# Fitting a nanobody to a helical surface

The surface this nanobody covers is mostly helical, with a few loop residues, and it mixes hydrophobic side chains with polar and charged ones. It belongs to our target, a DUF3572 domain-containing protein from Methylocapsa. Every structure and every effect on binding here is computed, not measured.

Target sequence: MENGSSPISRSKSSPLTKEAAESIAIDVLTFIGAERVRLERFMTLSGLTPEGLRAAAEESGFLAAVLDHLAADEPMLLAFAANGGHDPSIVARARERLAPTTDDR

Starting nanobody: QVQLQESGGGLVQAGGSLRLSCAASGSIYKIIHMGWYRQAPGKQRELVAAITTFDLKHYANSVKGRFTISRDNAANTVYLQMNSLKPEDTAVYYCNVKVQDRGGIINNYWGQGTQVTVSS

Co-folded model of the target and the binder:
């Protein structure tokens, strides 16, 4: 990995673009929503009702919350990564790109 | 093995409307996501709208209230109704479809893009 890298690529991977991070977050939402048990757990842990889910999805922090949910559940994170052909680190990288502030709670 | 056909783009004056269509065909076991992204000149591709499993819809803040995403499951087709168009909506619009195969693997397909140009 280090060979052939430019001097500025001291890390193992480049930051994601915002578009790529949002796409990853939507992929995670799709993965969670494809199975009822996963969706129900997401809504319960997030304090959402079915009626509130649409409104929550319109909030600026929703996609970040979706990523946080997956990141907190390693078995599901690994299943997501395997299903999508992603390195598991993609979720944390996407979360970092979508984090507008460290003080949002 | 999935092909996407996009249509509906073009030139329109500000305040006008366009409807984009994207039909998926081929070996399709289960579609679990249909969505639209756009890329303006000199900008990165951004999510515009998506329909996920159970028909949960998501819209970018910049298009909420003006754009409506919908799908026809019998035709494996997703639509984007774009109303009250603005010059800043000018971009190439890309259809995105995710298909889950029988082994549970999610395959990601992109359309070739359709140009939408909104003149002031």
């Amino acid at each position: 990995m280090e060979n052939g890298s430019s001097p500025i690529s001291r890390s193992k991977s480049s930051p994601l673009t915002k578009e790529a991070a949002e796409s990853i977050a939507i992929d995670v939402l799709t993965f969670i929503g494809a199975e009822r048990v996963r969706l129900e757990r997401f809504m319960t842990l997030s304090g959402l009702t079915p009626e509130g889910l649409r409104a929550a999805a319109e909030e600026s922090g929703f996609l970040a919350a979706v990523l946080d949910h997956l990141a907190a559940d390693e078995p599901m994170l690994l299943a997501f990564a395997a299903n999508g052909g992603h390195d598991p680190s993609i979720v944390a990288r996407a979360r970092e790109r979508l984090a507008p502030t460290t003080d949002d709670r | 093995q999935v092909q996407l056909q996009e249509s509906g783009g073009g030139l329109v004056q500000a305040g006008g409307s366009l409807r984009l269509s994207c039909a998926a065909s081929g070996s399709i076991y289960k579609i679990i996501h249909m969505g639209w992204y756009r890329q303006a000149p000199g900008k990165q591709r951004e999510l515009v709208a998506a329909i996920t499993t159970f028909d949960l819809k998501h819209y970018a803040n910049s298009v909420k209230g003006r754009f409506t995403i919908s799908r026809d499951n019998a035709a494996n087709t997703v639509y984007l109704q774009m109303n009250s168009l603005k010059p800043e909506d000018t971009a190439v619009y890309y259809c995105n479809v995710k298909v889950q195969d029988r082994g549970g693997i999610i395959n990601n397909y992109w359309g070739q893009g359709t140009q939408v140009t909104v003149s002031s």

Numbering runs sequentially along each chain and follows no antibody scheme. Each candidate is a mutant of the running best, initially the starting nanobody.

## T52L

True or false: with T52L, in CDR2, predicted binding weakens?

Result: False; it improves greatly. The starting nanobody has no reliable placement, whereas this candidate settles with L52 against target L29 and T30. Leucine probably supplies hydrophobic contact that the short, polar threonine cannot. We keep T52L.

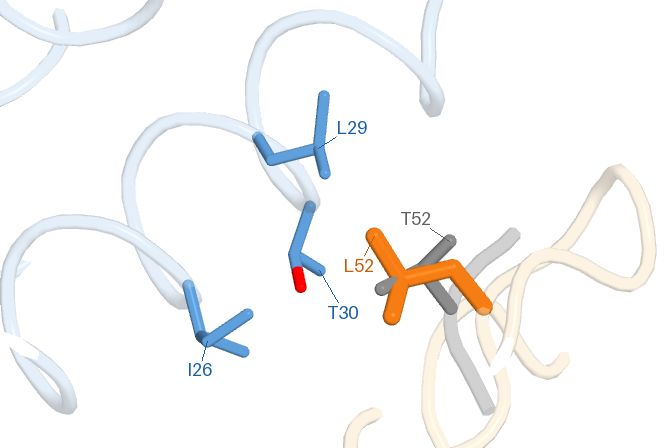
T52L beside target I26, L29 and T30, with the old side chain gray, the new one orange and target residues blue. Each close-up shows one of several predicted models, with close polar atoms joined by dashes; the text goes by what most predictions agree on, which may be fewer bonds.

## I106P

Is binding predicted to be better after I106P, in CDR3, or not?

Result: Not; it is far worse. I106 rests against target F31 and N83, and its backbone hydrogen bonds to the latter. With proline, the placement becomes uncertain, perhaps because the ring constrains the backbone and removes its amide hydrogen.

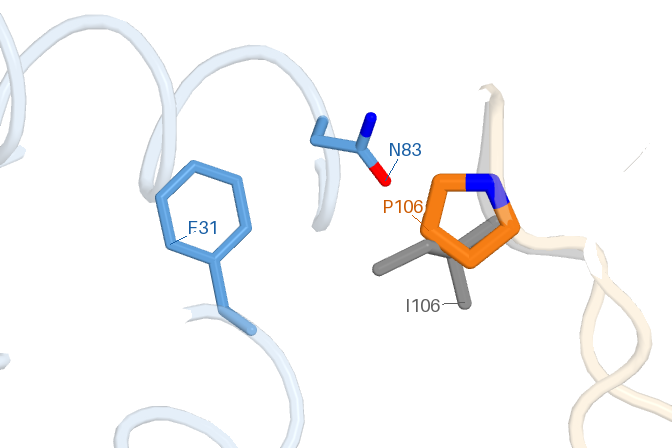
I106P laid onto the earlier pose, near target F31 and N83.

## F54N

Is F54N, in CDR2, likely to hurt the interaction?

Result: No, predicted binding stays about the same. F54 lies against target L29, G33, L39 and L53, while asparagine only grazes target L39 and R54. Binder L56 gains contact with target L53, which may compensate. The running best keeps F54.

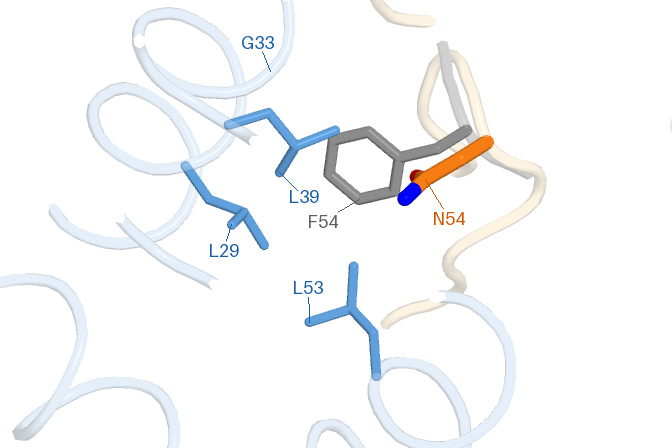
F54N with target L29, G33, L39 and L53.

## T53L and D55T

What do T53L and D55T, both in CDR2, do to affinity?

Result: They sharply lower predicted affinity. Beforehand, T53 only brushes target G33, and D55 target R54; afterwards, no dependable complex emerges. Such light contacts do not explain the loss, and we cannot assign it to either mutation.

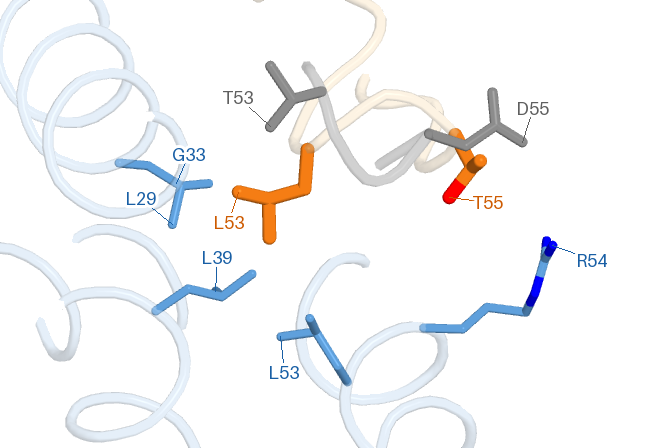
T53L and D55T near target G33, L39 and R54.

## D55F

We need a binder at least as good as the running best. Does D55F clear that bar?

Result: No, it is predicted to fall far short. Both side chains merely skim target R54, but binder L56 loses contact with target L29. Aspartate may matter for its negative charge near the arginine, or for shaping CDR2.

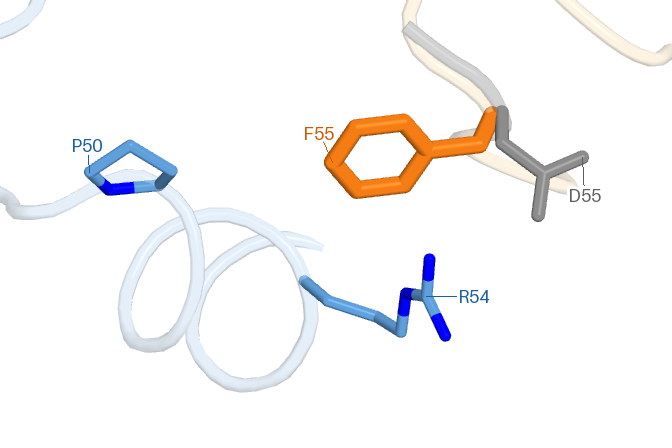
D55F with target P50 and R54.

## F54V

True or false: with F54V, the nanobody binds less well than the running best?

Result: False; it is predicted to bind about as well. The ring's contacts with target L29, G33, L39 and L53 give way to a backbone hydrogen bond with target R54, possibly an even trade. The mutation is not kept.

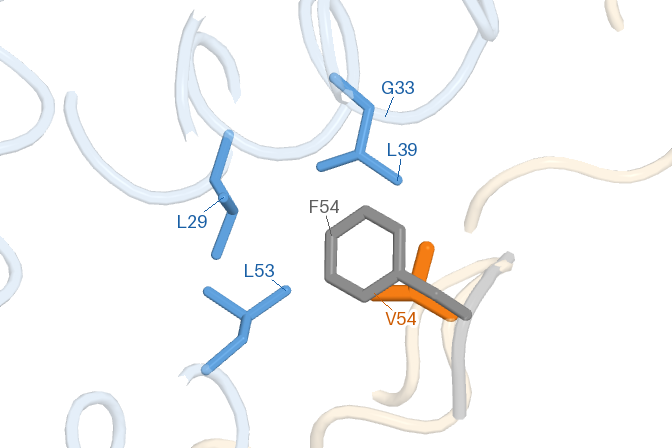
F54V among target L29, G33, L39 and L53.

## L52F

Is binding better after L52F, or not?

Result: Better, by prediction, and F52 joins the running best. Phenylalanine retains target L29 and T30 and also reaches I26, suggesting that the ring covers this helical patch more fully.

Elsewhere, binder Q44 meets target E19, binder L56 meets target L53, and binder H58 hydrogen bonds to the backbone of target A57. In exchange, binder H33 loses its packing and hydrogen bond with target T30, and binder Y37 its hydrogen bond to target S23.

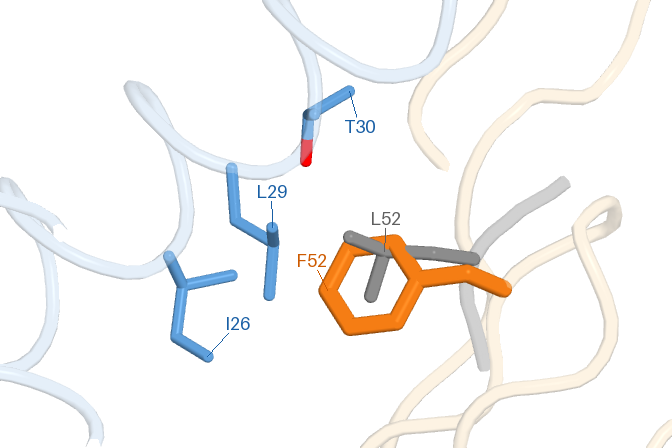
L52F beside target I26, L29 and T30.

## Q100M

Would you expect Q100M, in CDR3, to hurt the interaction?

Result: Yes, the predicted harm is large. Q100 hydrogen bonds to target E35, a loop residue. Methionine is similar in size but cannot donate that bond, which may be why the nanobody loses its defined placement.

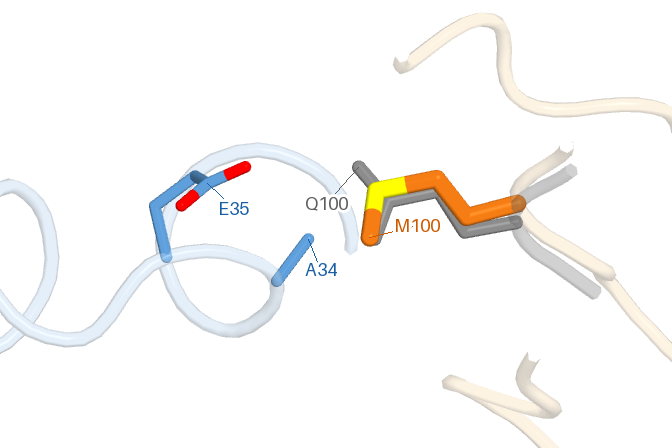
Q100M with target A34 and E35.

## L56K

What does L56K, in CDR2, do to affinity?

Result: Predicted affinity drops steeply. L56 nestles against target L53, A57 and F62, and the lysine candidate finds no convincing fit. Burying a charge among these nonpolar residues is probably costly.

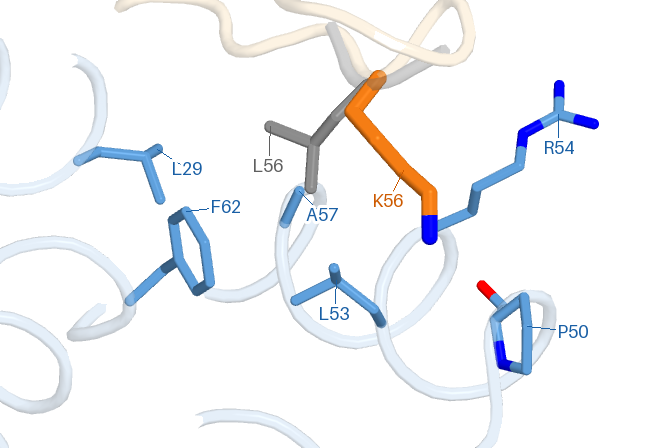
L56K laid onto the earlier pose, near target L53, R54, A57 and F62.

## N108V

Does a candidate with N108V, in CDR3, at least match the running best?

Result: No, its computed binding is far worse. N108 just reaches target D27, while valine makes no consistent target contact. Binder L56 gains contact with target R54. These small shifts leave the large loss unexplained.

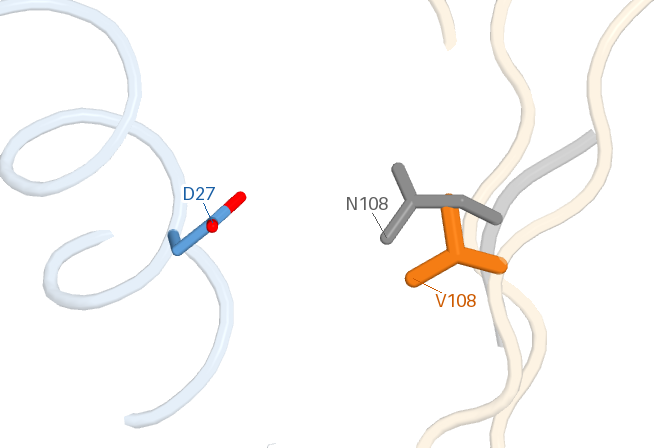
N108V near target D27.

## F52G

True or false: F52G weakens binding?

Result: True, and severely so in the prediction. Glycine removes the ring that covers target I26, L29 and T30, and the complex becomes ill-defined. Lost packing and a more flexible CDR2 are both plausible causes.

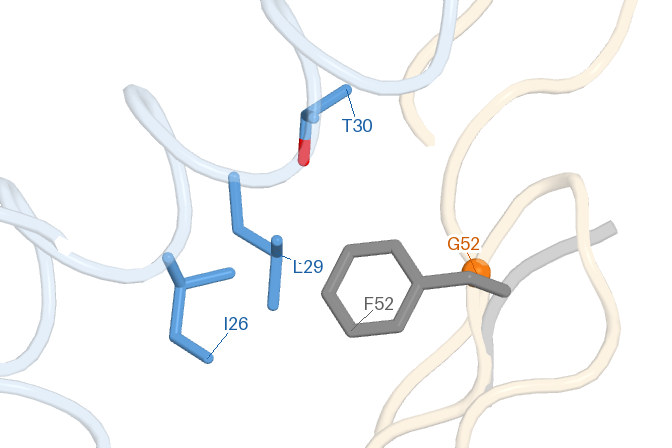
F52G laid onto the earlier pose, beside target I26, L29 and T30.

## I32S and L56F

Is binding better after I32S in CDR1 and L56F in CDR2, or not?

Result: Not; it is predicted to be much worse. I32 contacts target T30 and A34, and L56 contacts target L53, A57 and F62. The double mutant cannot be reliably placed. Serine may be too polar or phenylalanine too bulky, but this candidate cannot separate the two.

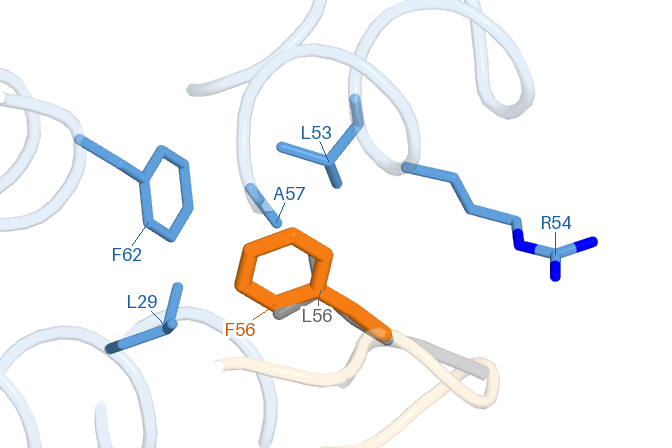
L56F laid onto the earlier pose, near target L53, A57 and F62.

## F54I

Is F54I likely to hurt the interaction?

Result: Yes, modelled binding suffers badly. Here F54 covers target L29, G33 and L39. Isoleucine keeps only L39 and adds a backbone hydrogen bond to target R54, while binder Q44 gains one to target T17. Valine shed ring contacts harmlessly before F52 arrived, so lost packing alone is a poor explanation.

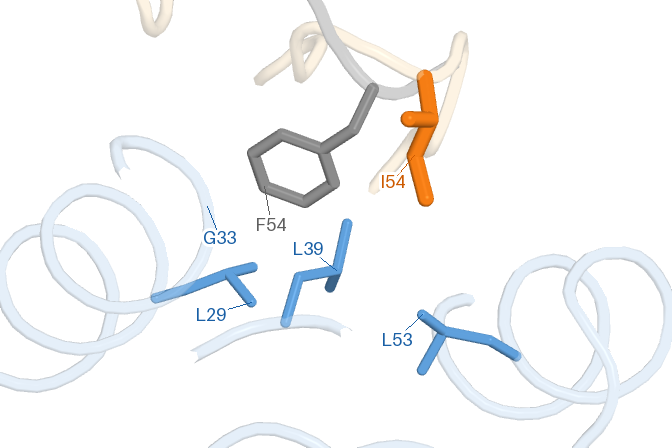
F54I with target L29, G33, L39 and L53.

## I105V and I106Y

What do I105V and I106Y, neighbours in CDR3, do to affinity?

Result: They greatly reduce predicted affinity. I105 leans on target N83, while I106 touches target T30 and F31 and hydrogen bonds through its backbone to target N83. The candidate has no trustworthy placement. Tyrosine may crowd the site, though either mutation could be responsible.

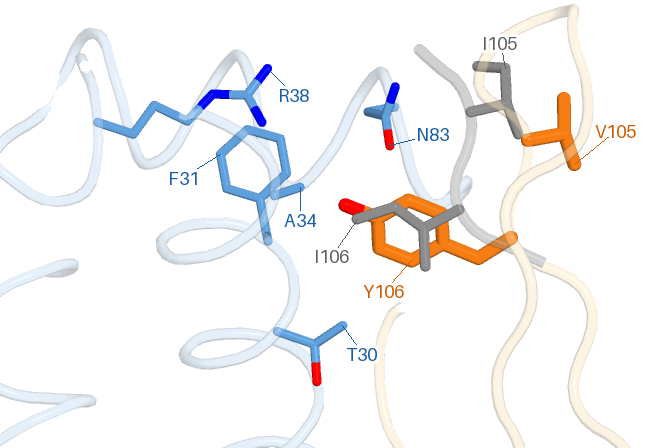
I105V and I106Y near target T30, F31 and N83.

## I32V

Does I32V meet the standard of the running best?

Result: Yes, it is predicted to surpass it, and we keep it. Valine, like isoleucine, contacts target T30 and A34. Binder H33 regains its packing and hydrogen bond with target T30, which binder I106 stops touching, and binder T53 hydrogen bonds to the backbone of target G33. The smaller side chain may let its neighbours settle closer.

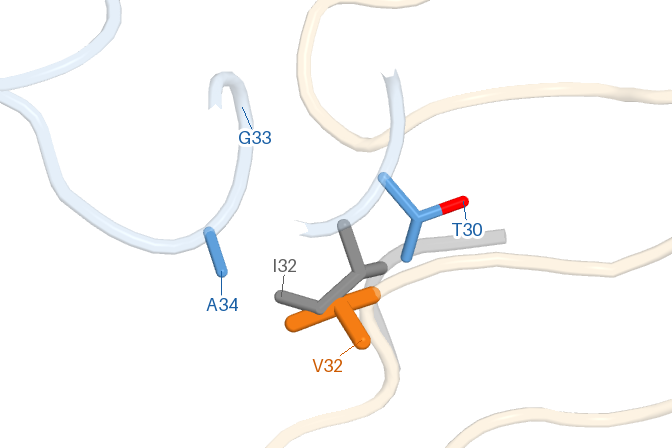
I32V beside target T30, G33 and A34.

## Q100Y

True or false: with Q100Y, the nanobody no longer binds as well?

Result: True; predicted binding is far weaker. Tyrosine still hydrogen bonds to target E35 and adds packing against target A34 and E35. Binder Q44 gains a hydrogen bond to target T17, and binder I106 touches target T30 again. These gains do not explain the loss: more contact need not mean a better design.

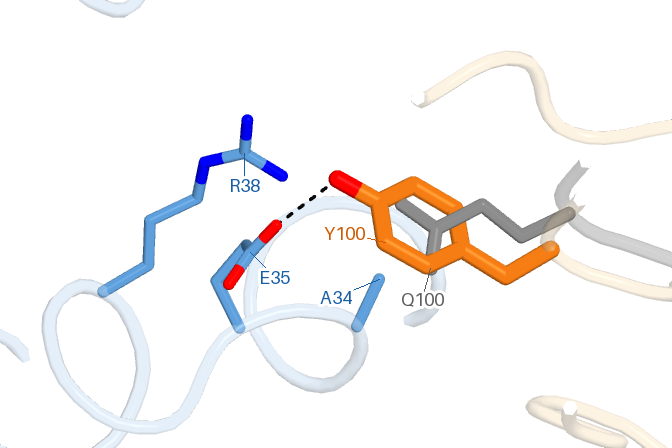
Q100Y with target A34, E35 and R38.

## F54N alongside V32 and F52

With V32 and F52 now in place, is binding better after F54N, or not?

Result: Not; it is predicted to be worse. The ring's contacts with target L29, G33, L39 and L53 shrink to a faint touch on L39. Binder H33 loses its hydrogen bond to target T30 and binder L56 its contact with target F62, although binder Q44 bonds to target T17. The same mutation was neutral earlier, so its effect seems to depend on its surroundings.

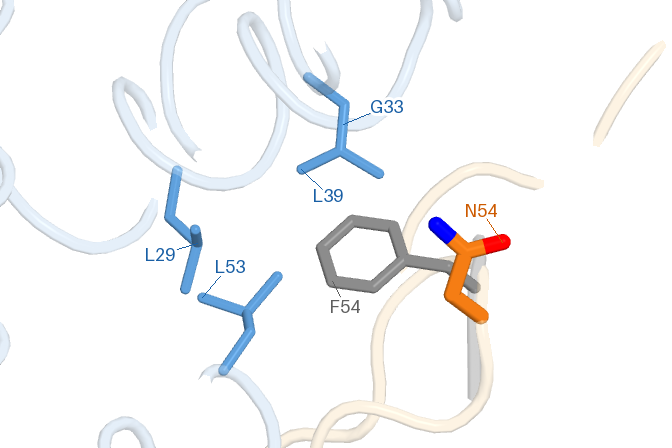
F54N among target L29, G33, L39 and L53.

## H33Y and F54L

Are H33Y in CDR1 and F54L in CDR2 likely to hurt the interaction?

Result: No, they are predicted to help, and both are kept. Y33 gives up histidine's hydrogen bond to target T30 but lies against both target I26 and T30. L54 retains only target L39 from the ring's partners and adds a backbone hydrogen bond to target R54.

Binder T53 now reaches target L39, and binder I106 contacts target T30 as binder F52 leaves it. Target E19 loses contact with binder Q44 but also escapes the nearby negative charge of binder E46. Redistributed packing and less repulsion may both contribute, and neither mutation can take the credit alone.

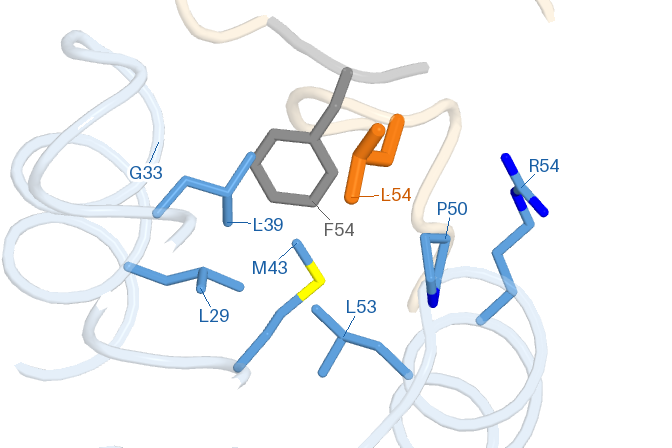
F54L near target L29, G33, L39, L53 and R54.

## L56V

What does L56V do to affinity?

Result: It leaves predicted affinity about unchanged. Valine contacts target L53 and R54 just as leucine does, so a smaller aliphatic side chain appears sufficient. The running best keeps L56.

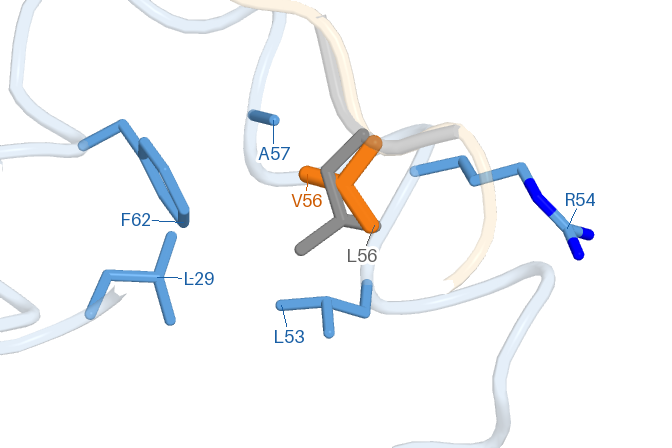
L56V near target L53, R54, A57 and F62.

## What does this target want?

The best design overall carries I32V, H33Y, T52F (by way of leucine) and F54L. It has a confidently modelled interface and is predicted to bind far better than the start.

Final nanobody: QVQLQESGGGLVQAGGSLRLSCAASGSIYKIVYMGWYRQAPGKQRELVAAIFTLDLKHYANSVKGRFTISRDNAANTVYLQMNSLKPEDTAVYYCNVKVQDRGGIINNYWGQGTQVTVSS

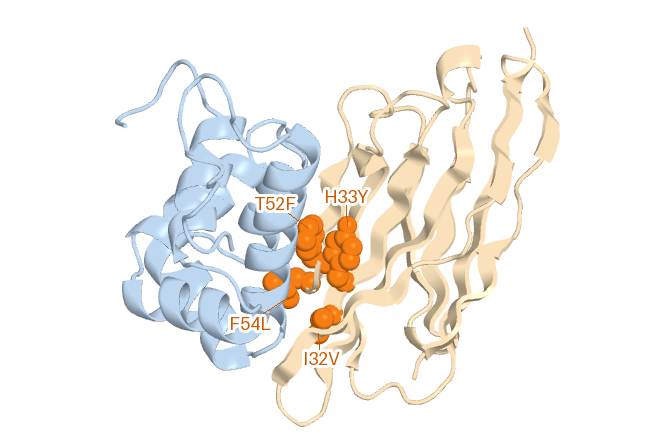
The whole final complex, with the target pale blue, the binder pale orange and side chains that differ from the start as orange spheres.

The predictions favor hydrophobic cover for the target's helices. Binder position 52 does best with a large nonpolar side chain, with phenylalanine against target I26 and L29. Binder position 32 prefers compact valine over target T30 and A34, and position 56 accepts leucine or valine beside target L53 and R54. Binder Y33 and L54 are favored as a pair, though substitutions at 54 need judging afresh in each background.

Polar contacts complete the modelled interface. Binder Q100 hydrogen bonds to target E35 and outperforms both methionine and tyrosine. Binder R45 and K98 form salt bridges with target E19 and D27 respectively, and binder H58 lies against target F62 and L63, although no candidate tests those positions.

The predictions disfavor glycine at binder position 52, lysine at 56 and proline at 106. They also argue against treating lightly contacting residues as free to change: binder D55 and N108 hardly reach the target, yet the hydrophobic replacement tried at each carries a large predicted cost.